Interviewer: Our target is uroporphyrin-III C-methyltransferase from Alphaproteobacteria, and a small designed protein is meant to bind it.
Target sequence: MPPARPPIPDTPGERIRVKRIYRAARVSDGKRILVDRLWPRGVAKDRARLFDWCKDIAPSDTLRHWFHANPDQWQDFSTRYRAELATREDLVCELAGYAQGDVVTLLYASKDEEHNNAVVLRDCLRRWLEREGKNDRPT
Starting binder sequence: DYRRILRRLRRRFREGGDLDEIERQLQQVYDQLDRQHPNYSVYSGYIAYFLRIVRRRKRAARRARRQ

Predicted structure:
Amino acid sequence: MPPARPPIPDTPGERIRVKRIYRAARVSDGKRILVDRLWPRGVAKDRARLFDWCKDIAPSDTLRHWFHANPDQWQDFSTRYRAELATREDLVCELAGYAQGDVVTLLYASKDEEHNNAVVLRDCLRRWLEREGKNDRPT
Amino acid sequence: DYRRILRRLRRRFREGGDLDEIERQLQQVYDQLDRQHPNYSVYSGYIAYFLRIVRRRKRAARRARRQ
Repeated sequence: MPPARPPIPDTPGERIRVKRIYRAARVSDGKRILVDRLWPRGVAKDRARLFDWCKDIAPSDTLRHWFHANPDQWQDFSTRYRAELATREDLVCELAGYAQGDVVTLLYASKDEEHNNAVVLRDCLRRWLEREGKNDRPT
Repeated sequence: DYRRILRRLRRRFREGGDLDEIERQLQQVYDQLDRQHPNYSVYSGYIAYFLRIVRRRKRAARRARRQ
């Protein structure tokens, strides 16, 4: 018998998680989406168990190189990445839409688990879902 | 395969495509979605979500024309 699937959170925003790609893949990760532009070193593609590699939602090369040179400027990175995401709303909507039906785990390679692109993206997706939840109620 | 179709419809929606046609095609994909597909839950959830967005946009467009 296949193992039972774990329960999915009722709130779509809580279905969006972040996880370092070097941690073991689990069934509870649901749909695993890599959101870095570069493929992580030492990870075989057939072992990553990705649903998708959405590299176009990752920070631009310009922003990635700038943050690499300025790692202490987290607030500026966050502001600039949110501005880039505002021009990619079709991808934001797509990822948010997947959270309507399953857990979505955003994968990243950075060693900094608090200050990385996936954390910014998760917050943007949660805000998007919260705004759409209010807009879904006709008055 | 579903992902490719859905991304094409999303692009048309972003570019201001025909909302009635986008809704019809979304509904057709939804009705034909294979329940045995390993990603059925994520695609069915996304299509239902996308349909709500399209229908909301259609309602807003009708109100704007009647002002």
Everything we discuss, structures and outcomes alike, is computed; no experiment has tested any of it. Before I put the first mutant on the order sheet, tell me: do arginine in place of Ser41, phenylalanine in place of Tyr49 and arginine in place of Phe50 hurt binding to the target?

Designer: No, the prediction is that they help, and by a large margin, so this triple mutant becomes the baseline. All three sit on the binder's third helix. Tyr49 hydrogen-bonds to the target's Trp128 and touches Gly97, Gln100 and Glu132. Phe49 gives up that bond but lies against Cys93, Ala96, Gly97, Gln100 and Trp128, a largely nonpolar surface that probably suits a plain aromatic ring. Phe50 has no steady contact, and Arg50 only grazes Cys93. Ser41 loses a hydrogen bond to the backbone of Gly101, and Arg41 ends up near the target's Arg5, a like charge. The three changes came together, so the credit can't be divided.

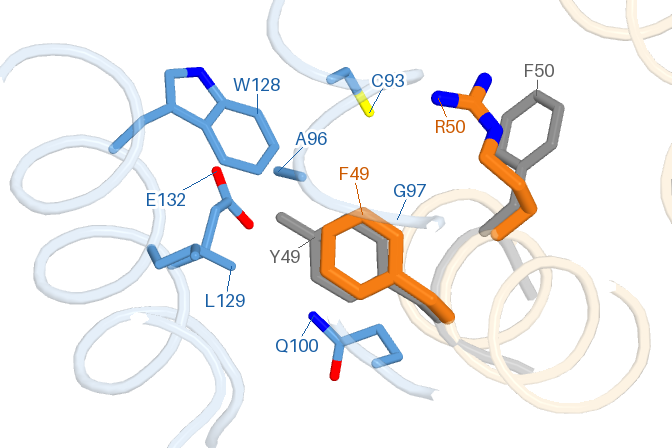
Phenylalanine in place of Tyr49 and arginine in place of Phe50, old side chains gray and new ones orange, near the target's Cys93, Ala96, Gly97, Gln100 and Trp128 in blue. The close-ups each come from a single predicted structure, whose polar contacts are dashed; the text goes by what most predictions agree on, which may be fewer bonds.

Interviewer: Predict the consequence of leucine in place of Phe49 for target engagement.

Designer: Probably weaker engagement, so the baseline stays. Phe49 touches Cys93, Ala96, Gly97, Gln100 and Trp128. Leu49 keeps only Gln100 and Trp128 and adds Glu132. Both side chains are nonpolar, so the likely difference is the aromatic ring, which covers more of this patch. This is a single replacement, so the result belongs to position 49.

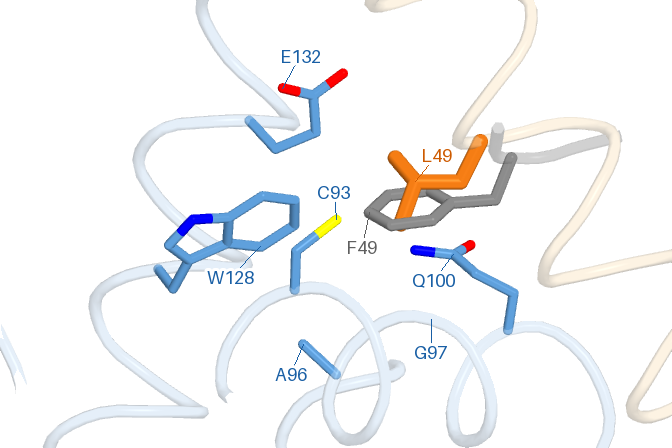
Leucine in place of Phe49, beside the target's Cys93, Ala96, Gly97, Gln100, Trp128 and Glu132.

Interviewer: Predict the outcome of tyrosine in place of Val42 on complex formation with the target.

Designer: Complex formation is predicted to be strongly disfavoured, and the baseline holds. Val42, near the start of the third helix, rests on the target's Lys31, Phe51, Tyr98 and Asp102. Tyr42 keeps the first three and loses Asp102. Elsewhere, Arg7 loses its salt bridge with Glu94 and Arg10 loses its own with Asp90. My inference is that the larger side chain is harder to accommodate here and disturbs its surroundings.

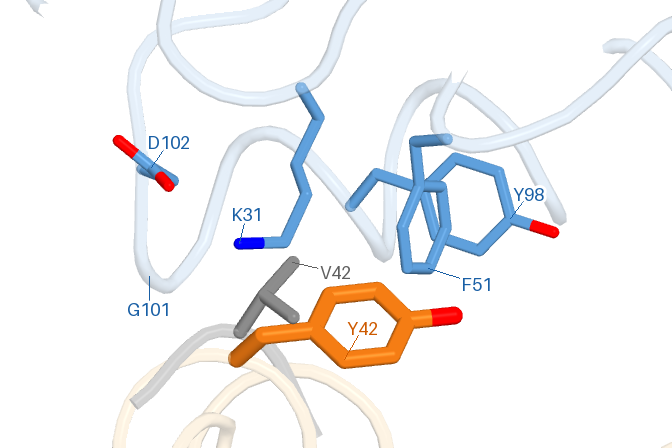
Tyrosine in place of Val42, facing the target's Lys31, Phe51, Tyr98, Gly101 and Asp102.

Interviewer: Could a mutant with leucine in place of Arg3, asparagine in place of Arg10 and methionine in place of Arg50 give the binder a tighter hold on the target?

Designer: No, a looser hold is predicted, so the baseline is unchanged. On the first helix, Arg3 hydrogen-bonds to the backbone of Phe51, while Leu3 rests on Tyr98 instead. Arg10 forms salt bridges with Asp90 and Glu94; Asn10 has only a hydrogen bond to the backbone of Asp90. Position 50 grazes Cys93 either way. Losing positive charge beside two acidic residues is a plausible cause, but this mutant alone can't separate the three replacements.

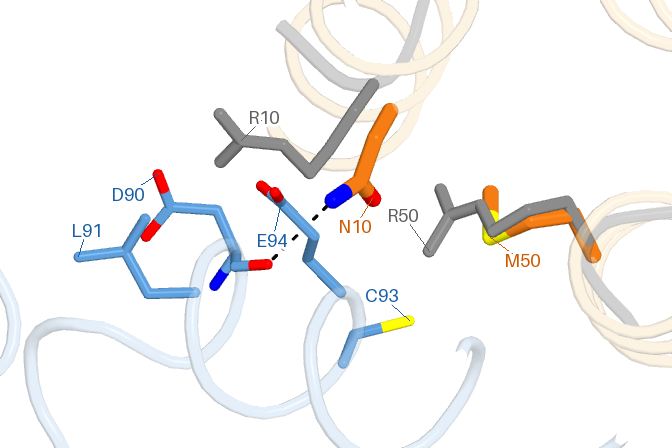
Asparagine in place of Arg10 and methionine in place of Arg50, near the target's Asp90, Leu91, Cys93 and Glu94.

Interviewer: Would asparagine in place of Arg7 help or hurt the interaction with the target?

Designer: Hurt, according to the prediction, and the baseline stays put. Arg7, on the first helix, bridges two acidic target residues, Asp52 and Glu94. Asn7 merely brushes Glu94 and Tyr98. Arg3 picks up a salt bridge with Asp52, which evidently doesn't make up the difference. The simplest reading is that this acidic spot favors a positive charge, which asparagine lacks.

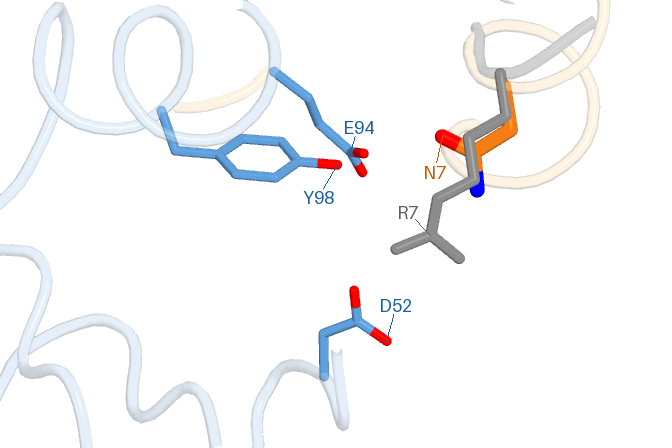
Asparagine in place of Arg7, next to the target's Asp52, Glu94 and Tyr98.

Interviewer: Does combining glutamine in place of Tyr43, tryptophan in place of Arg52 and serine in place of Arg63 improve complementarity at the interface with the target?

Designer: No, binding is predicted to worsen greatly, and the baseline remains. All three positions are on the third helix. In the baseline, Tyr43 lies against Phe51, Arg52 forms a salt bridge with Asp136, and Arg63 has no steady contact. The model can't place this mutant with confidence, so its new contacts can't be read. Losing the charge pair with Asp136 may matter, but the replacements aren't separated here.

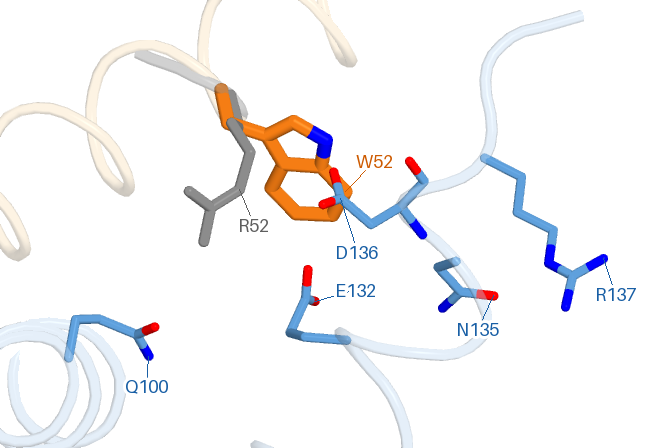
Tryptophan in place of Arg52, with the mutant laid onto the earlier design's pose, near the target's Gln100, Glu132, Asn135, Asp136 and Arg137.

Interviewer: Before I put lysine in place of Gly45, asparagine in place of Arg50 and isoleucine in place of Arg63 on the order sheet, tell me: do they hurt binding?

Designer: Yes, predicted binding suffers badly, so the baseline stands. Gly45 sits close to the target's Gly97, Gln100 and Gly101 with only slight contact. Lys45 presses on Gln100 and Gly101. Position 50 still just grazes Cys93, and position 63 touches nothing steadily before or after. Meanwhile Arg10 loses its salt bridges with Asp90 and Glu94. A long side chain where there was none could be crowding the helix, though the mutant doesn't isolate it.

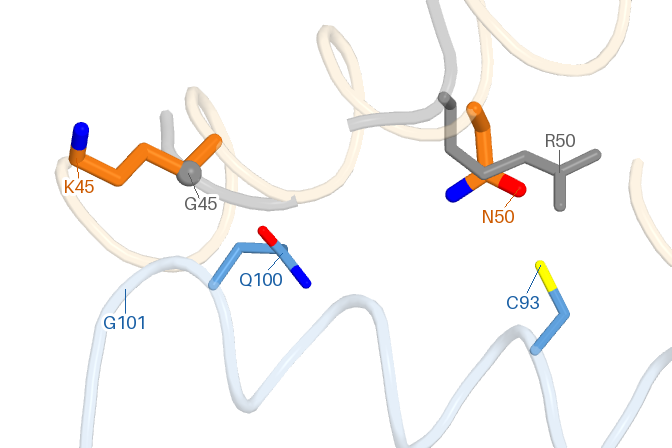
Lysine in place of Gly45 and asparagine in place of Arg50, near the target's Cys93, Gln100 and Gly101.

Interviewer: Predict the consequence of alanine in place of Arg14 for target engagement.

Designer: Probably no real change in engagement, and the baseline is kept. Arg14, farther along the first helix, forms a salt bridge with the target's Asp90. Ala14 still touches Asp90 but has no charge to offer. That salt bridge seems to add little, perhaps because Arg10 also pairs with Asp90.

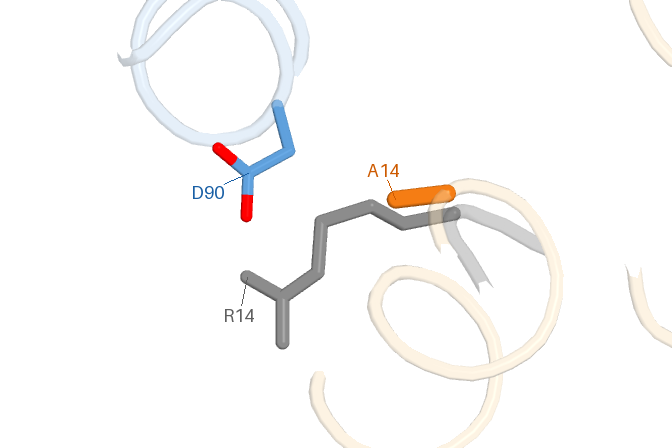
Alanine in place of Arg14, beside the target's Asp90.

Interviewer: Predict the outcome of leucine in place of Arg52 on complex formation with the target.

Designer: Complex formation is predicted to be strongly disfavoured, leaving the baseline as it was. Arg52 pairs with the acidic Asp136. Leu52 can't form a salt bridge, and the model no longer settles on a confident pose, so there are no new contacts to interpret. Here the replacement stands alone, which points to the lost positive charge as the likely problem.

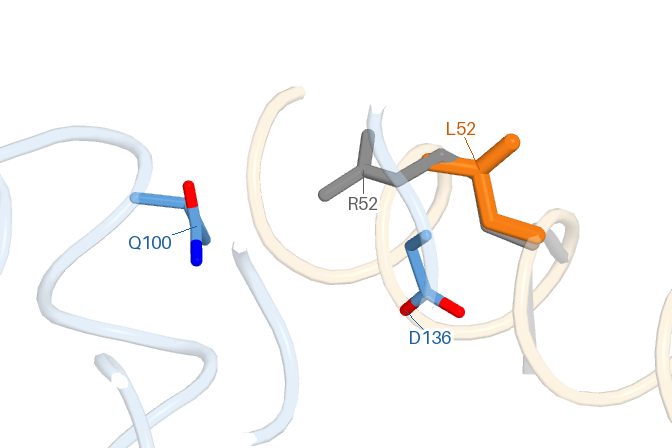
Leucine in place of Arg52, near the target's Gln100 and Asp136.

Interviewer: Could tryptophan in place of Arg50, methionine in place of Ile53 and methionine in place of Arg59 together give a tighter hold?

Designer: No, a much looser hold is predicted, and the baseline is retained. Trp50 actually makes fuller contact with Cys93 than Arg50 does. Ile53 lightly touches Cys93, Trp128 and Glu132; Met53 keeps the first two. Position 59 has no steady contact in either design. These contacts don't explain so large a drop, and the three replacements can't be told apart.

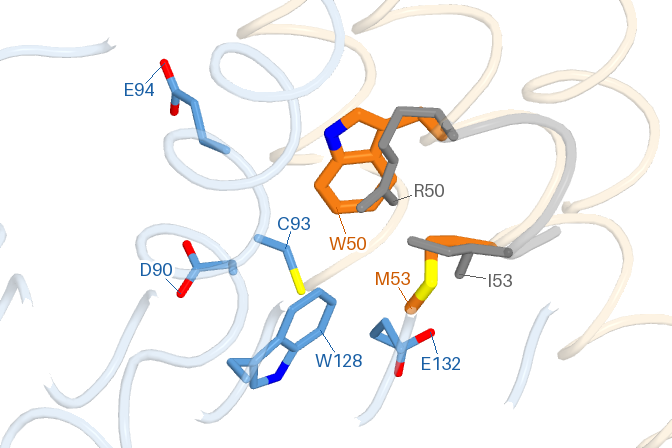
Tryptophan in place of Arg50 and methionine in place of Ile53, near the target's Asp90, Cys93, Glu94, Trp128 and Glu132.

Interviewer: Would threonine in place of Tyr46, threonine in place of Phe49 and asparagine in place of Arg56 help or hurt the interaction?

Designer: Hurt, by prediction, so the baseline carries on. Tyr46 lies against Glu94, Gly97 and Tyr98, whereas Thr46 only skims Asp90, Cys93 and Glu94. Phe49 leaves its patch around Cys93 and Trp128, and Thr49 meets Glu89 and Asp90 instead. Arg56 loses a salt bridge with Glu132. The whole binder sits differently, perhaps because two aromatic side chains are gone, but no single replacement can be blamed.

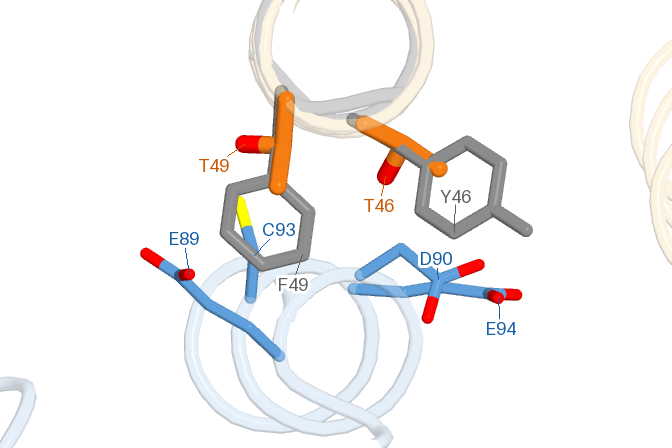
Threonine in place of Tyr46 and of Phe49, with the old binder laid onto the new pose, near the target's Glu89, Asp90, Cys93 and Glu94.

Interviewer: Does a mutant with asparagine in place of Arg10, alanine in place of Arg14 and alanine in place of Arg24 improve complementarity at the interface?

Designer: No, predicted binding worsens, and the baseline doesn't move. Arg10 again gives up salt bridges with Asp90 and Glu94 for a hydrogen bond to the backbone of Asp90. Ala14 barely reaches Asp90, and position 24, on the second helix, has no steady contact either way. Alanine at 14 was neutral by itself, so suspicion falls on position 10, without proof from this combination.

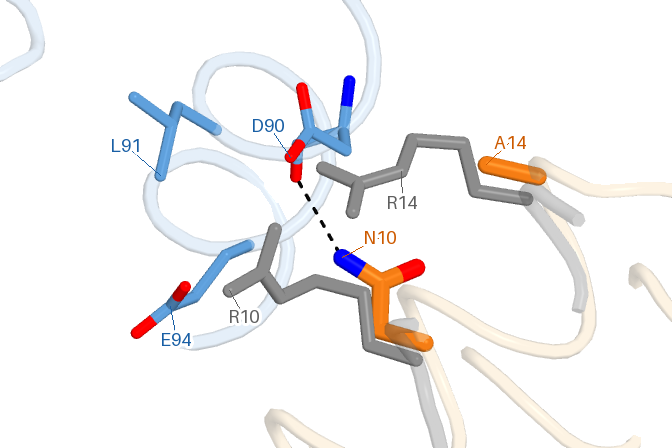
Asparagine in place of Arg10 and alanine in place of Arg14, near the target's Asp90, Leu91 and Glu94.

Interviewer: Before I put phenylalanine in place of Tyr46 on the order sheet, tell me: does it hurt binding?

Designer: Yes, predicted binding suffers heavily, and the baseline remains. Oddly, Phe46 touches the same target residues as Tyr46: Glu94, Gly97 and Tyr98. Nearby, Phe49 loses Cys93, while Arg3 gains a salt bridge with Asp52. The contacts don't account for the size of the drop.

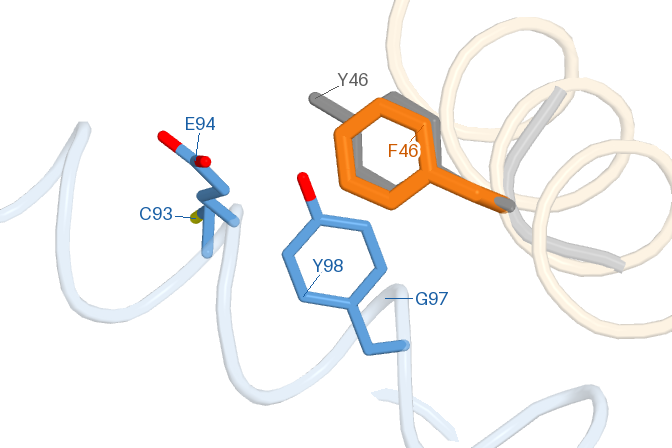
Phenylalanine in place of Tyr46, beside the target's Cys93, Glu94, Gly97 and Tyr98.

Interviewer: Predict the consequence of valine in place of Tyr46 for target engagement.

Designer: Probably stronger engagement, a plain gain, so this mutant becomes the new baseline. Val46 still touches Glu94, Gly97 and Tyr98. Around it, Arg10 gains contact with Leu91 and Arg41 with Gly101, while Arg7 loses its salt bridge with Glu94. A small nonpolar side chain may simply fit better than a large aromatic one, which would also suit the phenylalanine result.

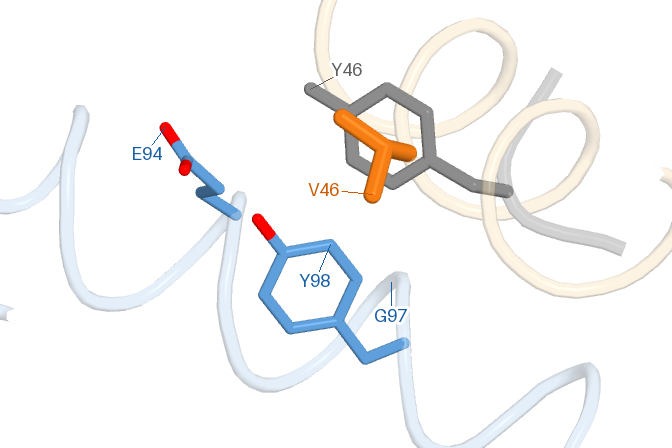
Valine in place of Tyr46, beside the target's Glu94, Gly97 and Tyr98.

Interviewer: From that baseline, predict the outcome of methionine in place of Arg3, glutamine in place of Arg41 and asparagine in place of Arg50 on complex formation.

Designer: Complex formation is predicted to be strongly disfavoured, so the valine mutant stays the baseline. Arg3 loses its hydrogen bond to the backbone of Phe51, and Met3 turns up against Glu94 and Tyr98. Gln41 touches Gly101 more lightly than Arg41. Arg50 now forms a salt bridge with Glu94, which Asn50 can't replace. That lost charge pair is one candidate cause among three replacements.

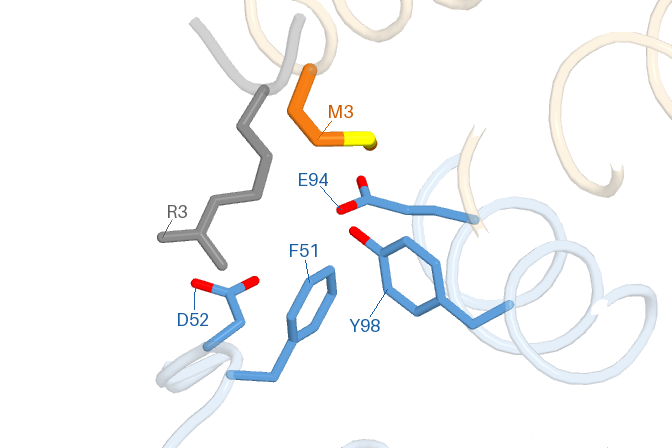
Methionine in place of Arg3, near the target's Phe51, Asp52, Glu94 and Tyr98.

Interviewer: Could lysine in place of Arg7, alanine in place of Arg14 and alanine in place of Arg65 give a tighter hold?

Designer: No, the predicted hold stays similar, and the baseline is kept. Lys7 preserves the salt bridge with Asp52 and adds one with Glu94, consistent with this spot wanting positive charge. Arg14 loses its salt bridge with Asp90 and a hydrogen bond to the backbone of Thr87, but also its closeness to the target's Arg88, a like charge. Position 65 has no steady contact.

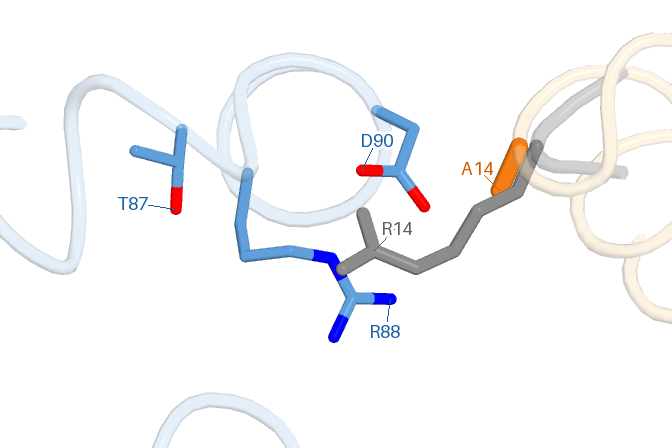
Alanine in place of Arg14, near the target's Thr87, Arg88 and Asp90.

Interviewer: Would asparagine in place of Arg10, this time alone, help or hurt the interaction?

Designer: Hurt, and severely, by prediction; the baseline stays. Arg10 touches Asp90 and Leu91 and forms a salt bridge with Glu94. Asn10 hydrogen-bonds to the backbone of Asp90 and touches Asp90 and Cys93, but has no charge to pair with Glu94. Arg50 loses its salt bridge with Glu94 too, although Arg7 gains one. The missing positive charge is the likeliest cause.

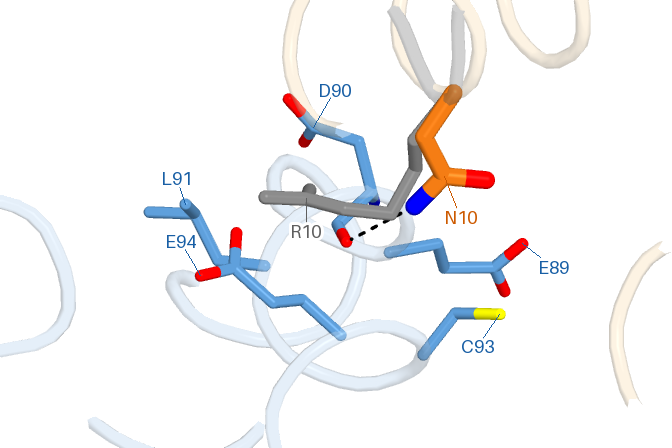
Asparagine in place of Arg10, with the old binder laid onto the new pose, near the target's Glu89, Asp90, Leu91, Cys93 and Glu94.

Interviewer: And does leucine in place of Arg3, also alone, improve complementarity?

Designer: No, predicted binding is essentially unchanged, so the baseline is not replaced. Arg3 hydrogen-bonds to the backbone of Phe51 and rests on that residue. Leu3 gives up the bond but touches both Phe51 and Tyr98. Nonpolar contact with those aromatic residues may offset the lost bond.

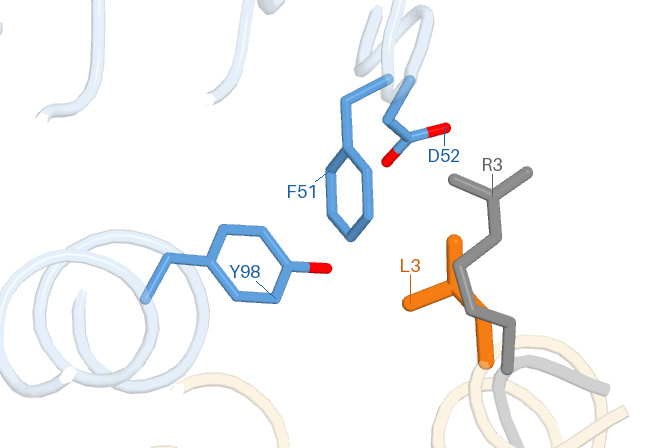
Leucine in place of Arg3, near the target's Phe51, Asp52 and Tyr98.

Interviewer: Which design stands as the overall best?

Designer: The mutant with Val46, which also carries Arg41, Phe49 and Arg50. It is predicted to be far better than the starting design.
Best binder sequence: DYRRILRRLRRRFREGGDLDEIERQLQQVYDQLDRQHPNYRVYSGVIAFRLRIVRRRKRAARRARRQ

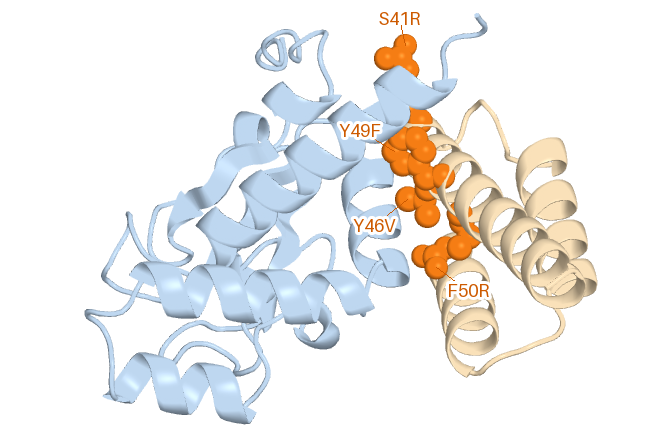
The whole complex, target pale blue and binder pale orange, with the side chains that differ from the start shown as orange spheres.

Interviewer: So what does this target want from a binder?

Designer: The predictions favor positive charge facing its acidic residues. Keep arginine at 10, near Asp90 and Glu94, and at 52, near Glu132 and Asp136; the uncharged replacements tested alone there cost a great deal. Position 7, facing Asp52, also wants a positive charge: asparagine weakens it, while lysine appears tolerable, though it was tried only alongside other changes.

Along the third helix, the target's nonpolar patches call for side chains of the right size. Phenylalanine at 49 suits the surface around Ala96, Gly97 and Trp128 better than leucine does. Valine is favored at 42 over tyrosine, and at 46 over both tyrosine and phenylalanine, so avoid large aromatics at those two positions.

Positions 3 and 14 look forgiving, since leucine and alanine respectively change little there. Other lessons are tentative because the edits came in groups: keep Gly45, Tyr43 and Arg50 until each is tested alone, and treat the value of Arg41 as unresolved. Lastly, don't judge a mutant by its contacts alone: Phe46 touches the same target residues as Val46, yet its prediction is far poorer.